The target is a methyltransferase.

Target sequence: MILQGDALEELRKLPDKCCSVCVTSPPYYNARDYGVADQLGTESSPEEYTCKLVEIFREVTRVLKDDGTLWLNIGDSYARHIEDGGIKRKDLIGIPWLLALALRSDGWYLRADIIWNKPNAMPESAKDRPARSHEYVFLLSKAAAYYYDAEAVKELAVGYDPKKPGRKRGNAKTFRGGTAYTHDQAKANSSEVDRGSHGLQRNETGKRNRRDVWTIATRPYKGAHLSTFPEELAKICILAGSKPGDTVLDPFSGSGTTGAAALKEGRNYIGIEINPDTCKIQEQRLAEAAQEGAKP

Starting minibinder sequence: GRRRRRFRRVMEELLKLWRELRKYKKQGNKKGMRRILNRLKKLLRNPRSRNDDVLAILAIMMIRRVRRAIRRLS

All structures and binding outcomes here are predictions from modeled interfaces, with nothing measured.

## Mutant 1: Arg68

Lysine in place of Arg68, in the binder's fourth helix, is predicted to be tolerated. The arginine lies against target Asp84 and forms a salt bridge with it, whereas the lysine only grazes target Glu83 and Asp84. That bridge seems dispensable, at least while the positive charge remains. With nothing gained, the starting design remains the template, the best design so far on which each mutant is built.

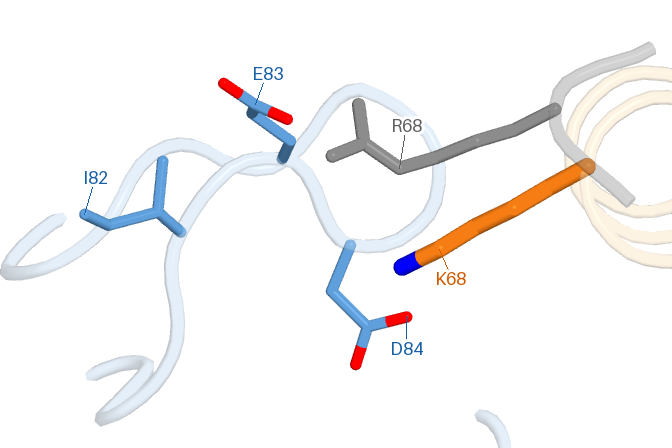
Lysine (orange) in place of binder Arg68 (gray), with target Ile82, Glu83 and Asp84 in blue. Dashes in these pictures mark polar contacts in a single prediction; the discussion ignores those that don't recur across predictions.

## Mutant 2: Val54

With tryptophan in place of binder Val54, predicted affinity decreases sharply. The valine, also in helix 4, rests on Leu101 and Ala102 of a target helix, a good match for a small hydrophobic side chain. The tryptophan cannot be placed reliably, so crowding by its large ring is only an inference. Valine stays.

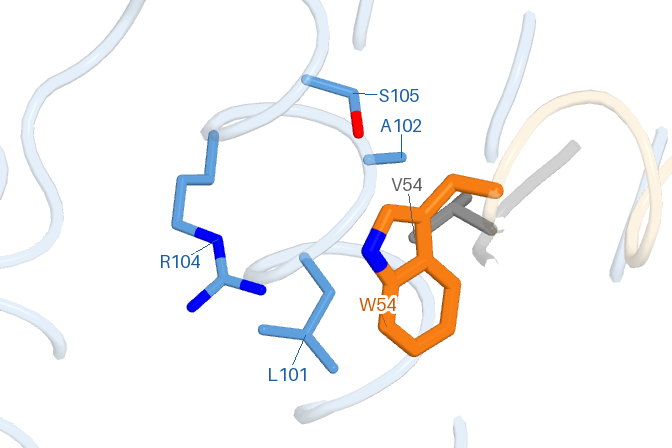
Tryptophan in place of binder Val54, with target Leu101, Ala102 and Ser105.

## Mutant 3: Phe7

Tryptophan in place of Phe7, in the binder's first helix, is computed to be unfavorable. The phenyl ring covers target Ala102, Ser105 and Asp106, but the position of the tryptophan is uncertain. Aromatic character alone is apparently not enough, and the larger ring may fit this patch poorly. The template keeps phenylalanine.

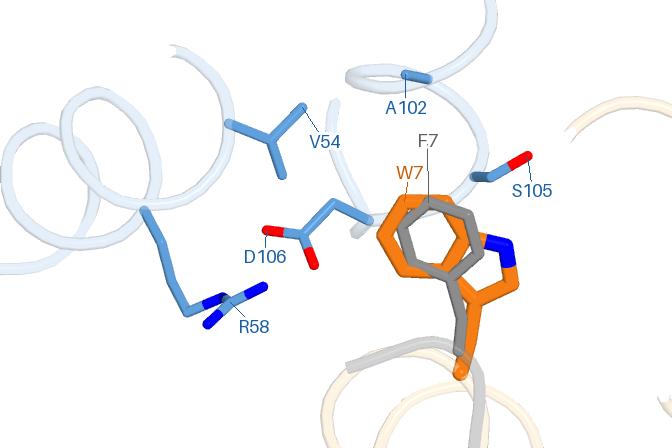
Tryptophan in place of binder Phe7, with target Ala102, Ser105 and Asp106.

## Mutant 4: Ile57

Valine in place of binder Ile57 leaves predicted affinity essentially unchanged. From helix 4, either side chain just brushes target Leu98, so the missing carbon probably does little at the interface. The replacement is not carried forward.

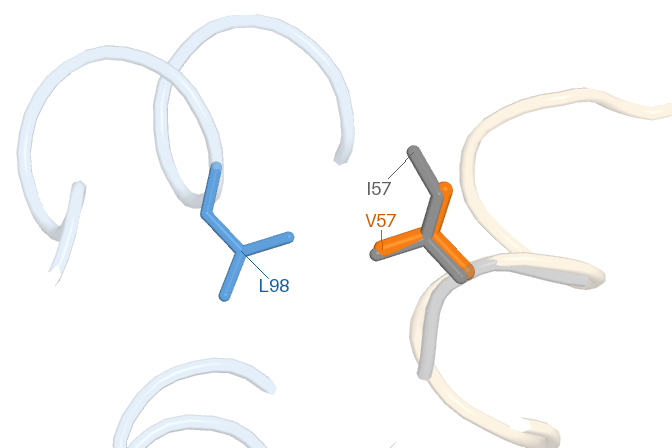
Valine in place of binder Ile57, with target Leu98.

## Mutant 5: Arg8

Tyrosine in place of binder Arg8, in helix 1, is predicted to be damaging. The arginine lies along target Asp106, forming a salt bridge to its side chain and a hydrogen bond to its backbone, and also touches the like-charged target Arg58. Tyrosine keeps only the Arg58 contact. Losing Asp106 seems to outweigh both the relief from repulsion and a new contact between binder Arg64 and target Gly86. Arg8 is retained.

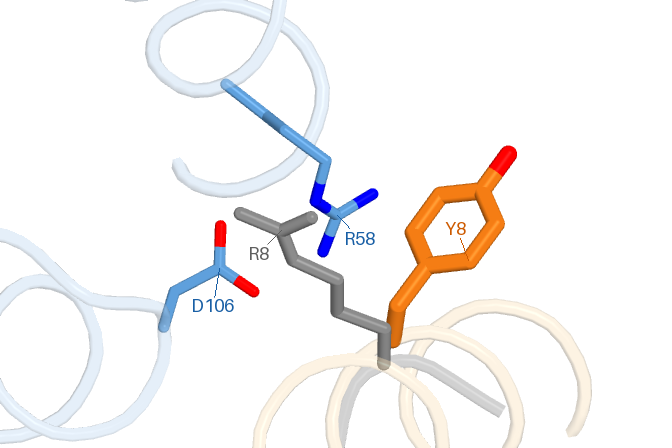
Tyrosine in place of binder Arg8, with target Arg58 and Asp106.

## Mutant 6: Val54

Tyrosine in place of binder Val54 is computed to be strongly unfavorable. As with tryptophan, the model offers no trustworthy arrangement to compare with valine's seat on target Leu101 and Ala102. Together, the two aromatic replacements suggest that room is limited here, and the template is unchanged.

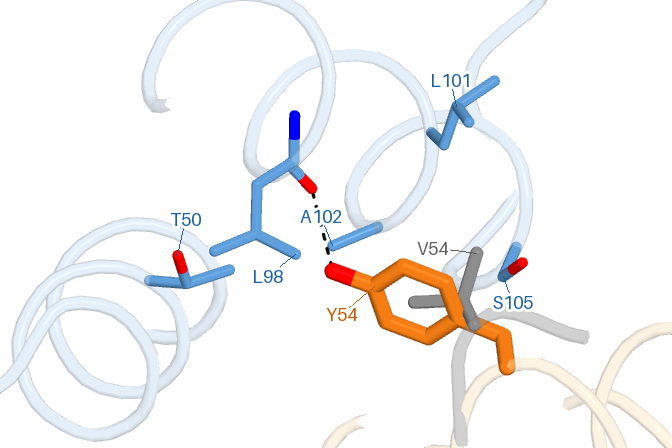
Tyrosine in place of binder Val54, with target Leu98, Leu101 and Ala102.

## Mutant 7: Arg4

Glutamine in place of binder Arg4, early in helix 1, is predicted to be neutral. Contact shifts from target Asp106 to the neighboring loop residue Gly107, and binder Arg64 again picks up target Gly86. Arg4 has no salt bridge to lose, which may be why its charge is expendable. The glutamine is not adopted.

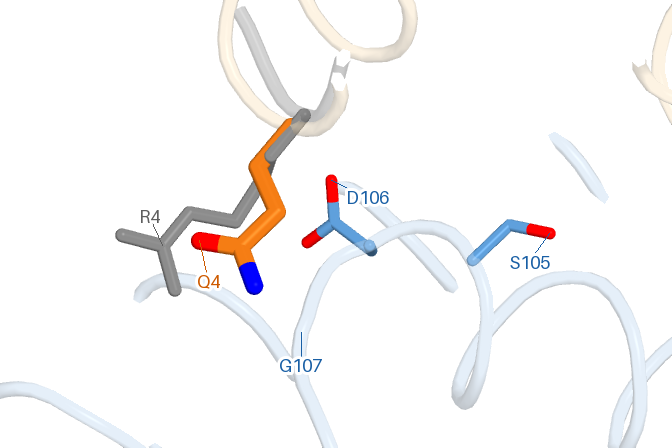
Glutamine in place of binder Arg4, with target Ser105, Asp106 and Gly107.

## Mutant 8: Arg22

Predicted affinity holds about steady with lysine in place of binder Arg22. From helix 1, both residues form a salt bridge with target Glu48 while sitting near the positive charge of target Lys52. The balance of attraction and repulsion appears preserved, and the template keeps arginine.

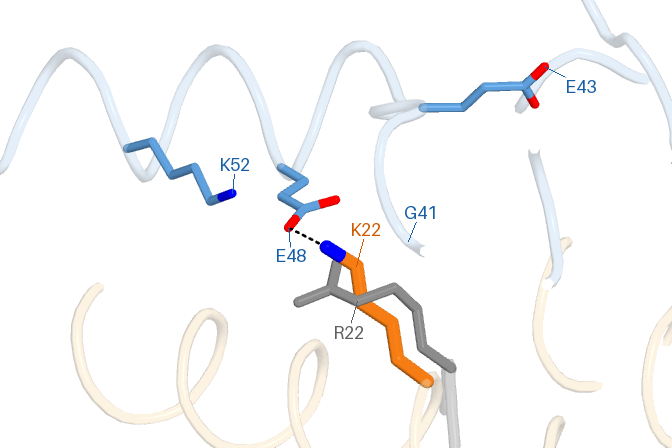
Lysine in place of binder Arg22, with target Glu48 and Lys52.

## Mutant 9: Met62

Phenylalanine in place of binder Met62, in helix 4, is predicted to be advantageous. The methionine residue makes a backbone hydrogen bond to target Glu47, whereas phenylalanine hardly reaches that glutamate, so the contacts do not explain the gain. This mutant becomes the template.

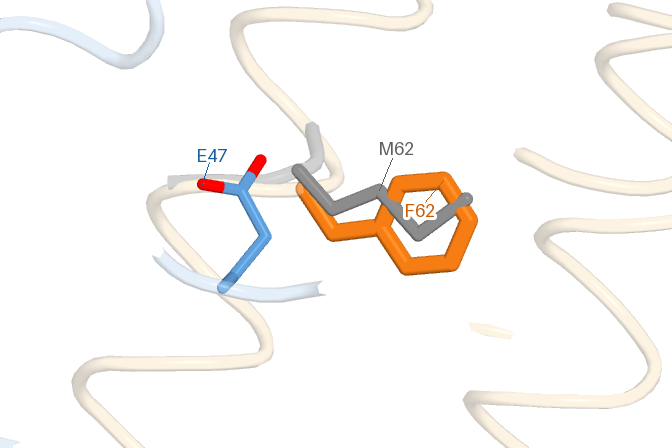
Phenylalanine in place of binder Met62, with target Glu47.

## Mutant 10: Met11

With valine in place of binder Met11, predicted affinity increases. The methionine reaches from helix 1 to target Cys51 and Val54. Valine touches only Cys51 in this model, and binder Leu58 now meets that cysteine too. A compact hydrophobic residue may let both binder helices settle around it. Val11 joins Phe62 in the template.

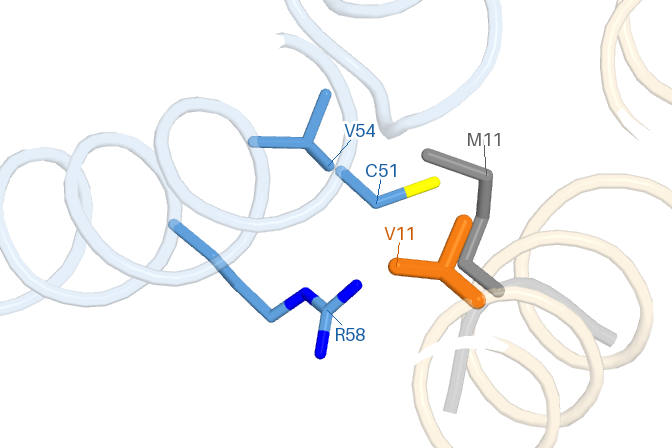
Valine in place of binder Met11, with target Cys51, Val54 and Arg58.

## Mutant 11: Leu58

Alanine in place of binder Leu58 is predicted to be severely damaging. From helix 4, the leucine spans target Glu47, Thr50, Cys51 and Leu98, while alanine makes only glancing contact with Glu47. Binder Met61 also loses target Leu98. The truncation probably hollows out the core of the interface, and a new hydrogen bond from binder Asp52 to target Ser105 does not compensate. Leucine stays.

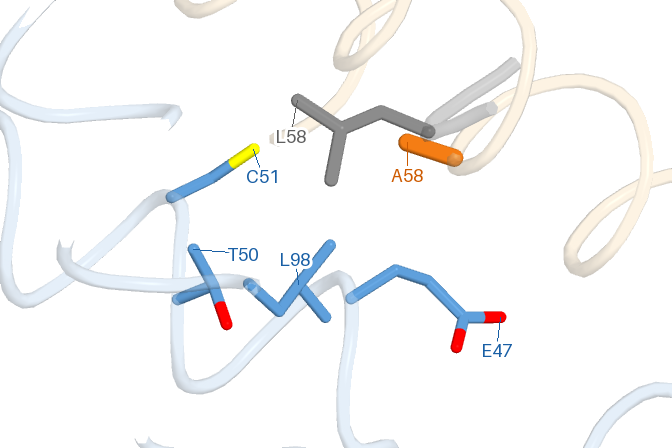
Alanine in place of binder Leu58, with target Glu47, Thr50, Cys51 and Leu98.

## Mutant 12: Arg22

Lysine in place of binder Arg22, now alongside Val11 and Phe62, is again predicted to be tolerated. The bridge to target Glu48 and the proximity to target Lys52 both persist. Either basic residue seems to serve, and the template is left as it is.

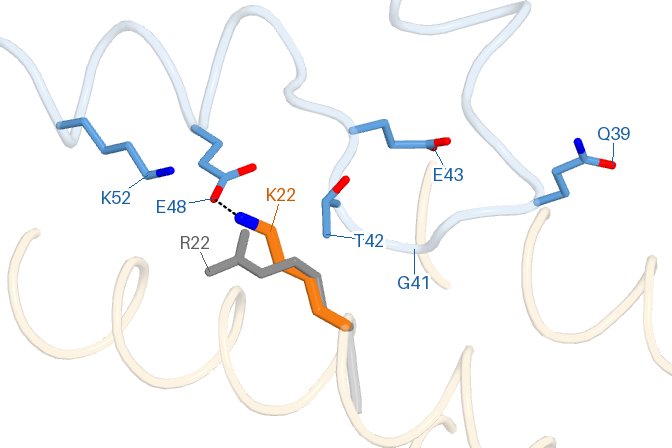
Lysine in place of binder Arg22, with target Glu43, Glu48 and Lys52.

## Mutant 13: Arg64

With glutamine in place of binder Arg64, predicted affinity decreases. The arginine extends from helix 4 across target Gly85 and Gly86. Glutamine still touches Gly85 and makes a hydrogen bond to the Gly86 backbone. Because this target loop also carries Glu83 and Asp84, arginine's charge or reach may be worth more than that bond. The replacement is dropped.

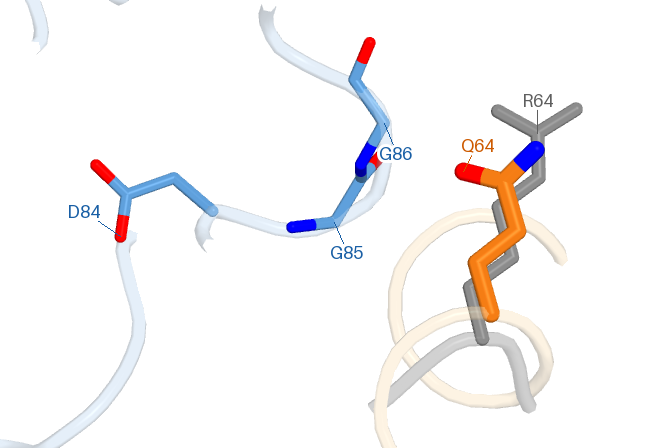
Glutamine in place of binder Arg64, with target Asp84, Gly85 and Gly86.

## Mutant 14: Arg4

Isoleucine in place of binder Arg4 is computed to be favorable. In the current template, arginine touches target Asp106 and Gly107, and isoleucine keeps only Gly107. Glutamine makes the same contact without benefit, albeit in an earlier template, so the gain may come from isoleucine's hydrophobicity or shape. Ile4 is carried forward.

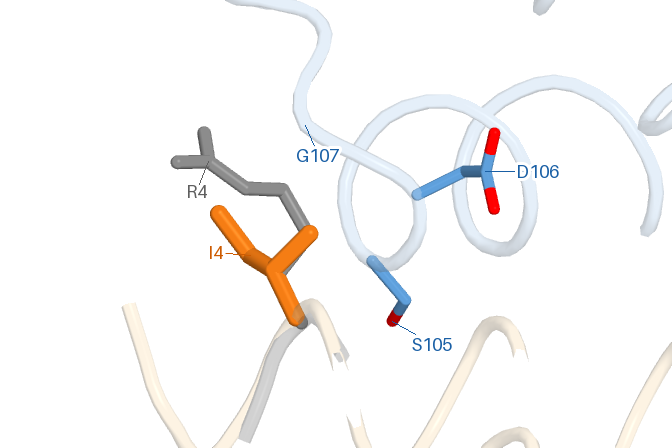
Isoleucine in place of binder Arg4, with target Ser105, Asp106 and Gly107.

## Mutant 15: Arg64

Asparagine in place of binder Arg64 is predicted to be damaging. Here the arginine lies over target Gly85 and Gly86 and hydrogen-bonds to the Gly85 backbone, while asparagine merely rests against Gly85. As with glutamine, a shorter, neutral side chain seems less suited to this acidic loop. Arg64 remains.

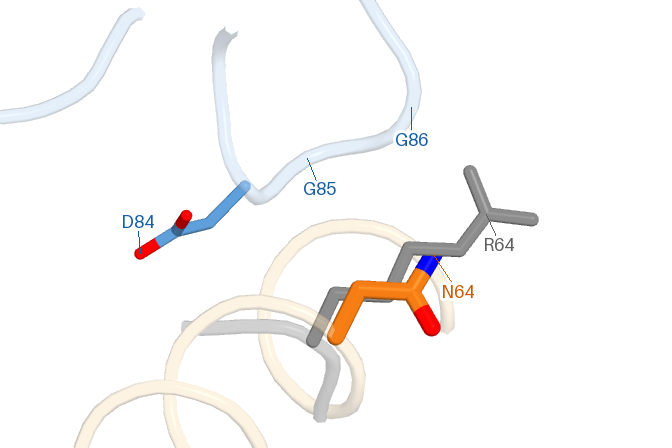
Asparagine in place of binder Arg64, with target Asp84, Gly85 and Gly86.

## Mutant 16: Trp18

Predicted affinity increases with phenylalanine in place of binder Trp18, in helix 1. Tryptophan covers target Ser45, Glu47 and Glu48, and phenylalanine keeps both glutamates while trading Ser45 for Cys51. Meanwhile, binder Leu58 loses Cys51, and binder Arg72 regains the salt bridge to target Asp84 seen in the starting design. The smaller ring may fit better beside the cysteine, though these other shifts could contribute. Phe18 enters the template.

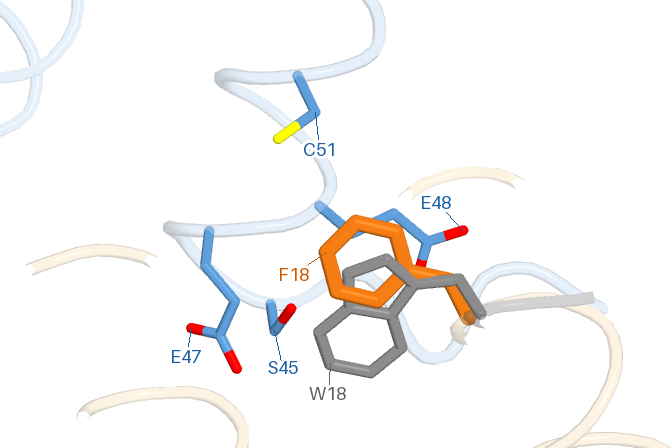
Phenylalanine in place of binder Trp18, with target Ser45, Glu47, Glu48 and Cys51.

## The final design and what the predictions favor

The best design combines Ile4, Val11, Phe18 and Phe62. Its predicted binding is far better than that of the starting design, and its interface is modeled with confidence.

Final sequence: GRRIRRFRRVVEELLKLFRELRKYKKQGNKKGMRRILNRLKKLLRNPRSRNDDVLAILAIMFIRRVRRAIRRLS

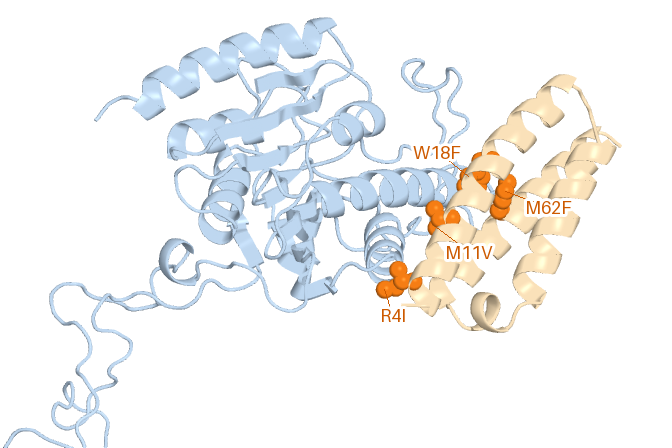
The final complex, with the target pale blue, the binder pale orange and the side chains that differ from the start as orange spheres.

The predictions favor a closely fitted hydrophobic core built from binder helices 1 and 4. Binder Val11, Leu14, Leu15 and Phe18 gather around target Cys51, while binder Leu58 and Met61 bridge target Glu47 and Leu98. Size preferences are local: valine beats methionine at binder position 11 and phenylalanine beats tryptophan at 7 and 18, but 58 appears to need leucine's bulk. Position 54 suits a compact valine against target Leu101 and Ala102. Isoleucine at 4 and phenylalanine at 62 are also favored, for less clear reasons.

Around that core, the predictions favor positive side chains facing the target's acidic patches, most clearly binder Arg8 at target Asp106 and binder Arg64 at the loop containing target Gly85. Binder Glu12, Arg65 and Arg72 add modeled salt bridges whose importance is untested, and lysine serves about as well as arginine at 22 and 68. The changes to avoid are neutral replacements like those tried at 8 and 64 and, above all, large aromatics at 54 or truncation of Leu58.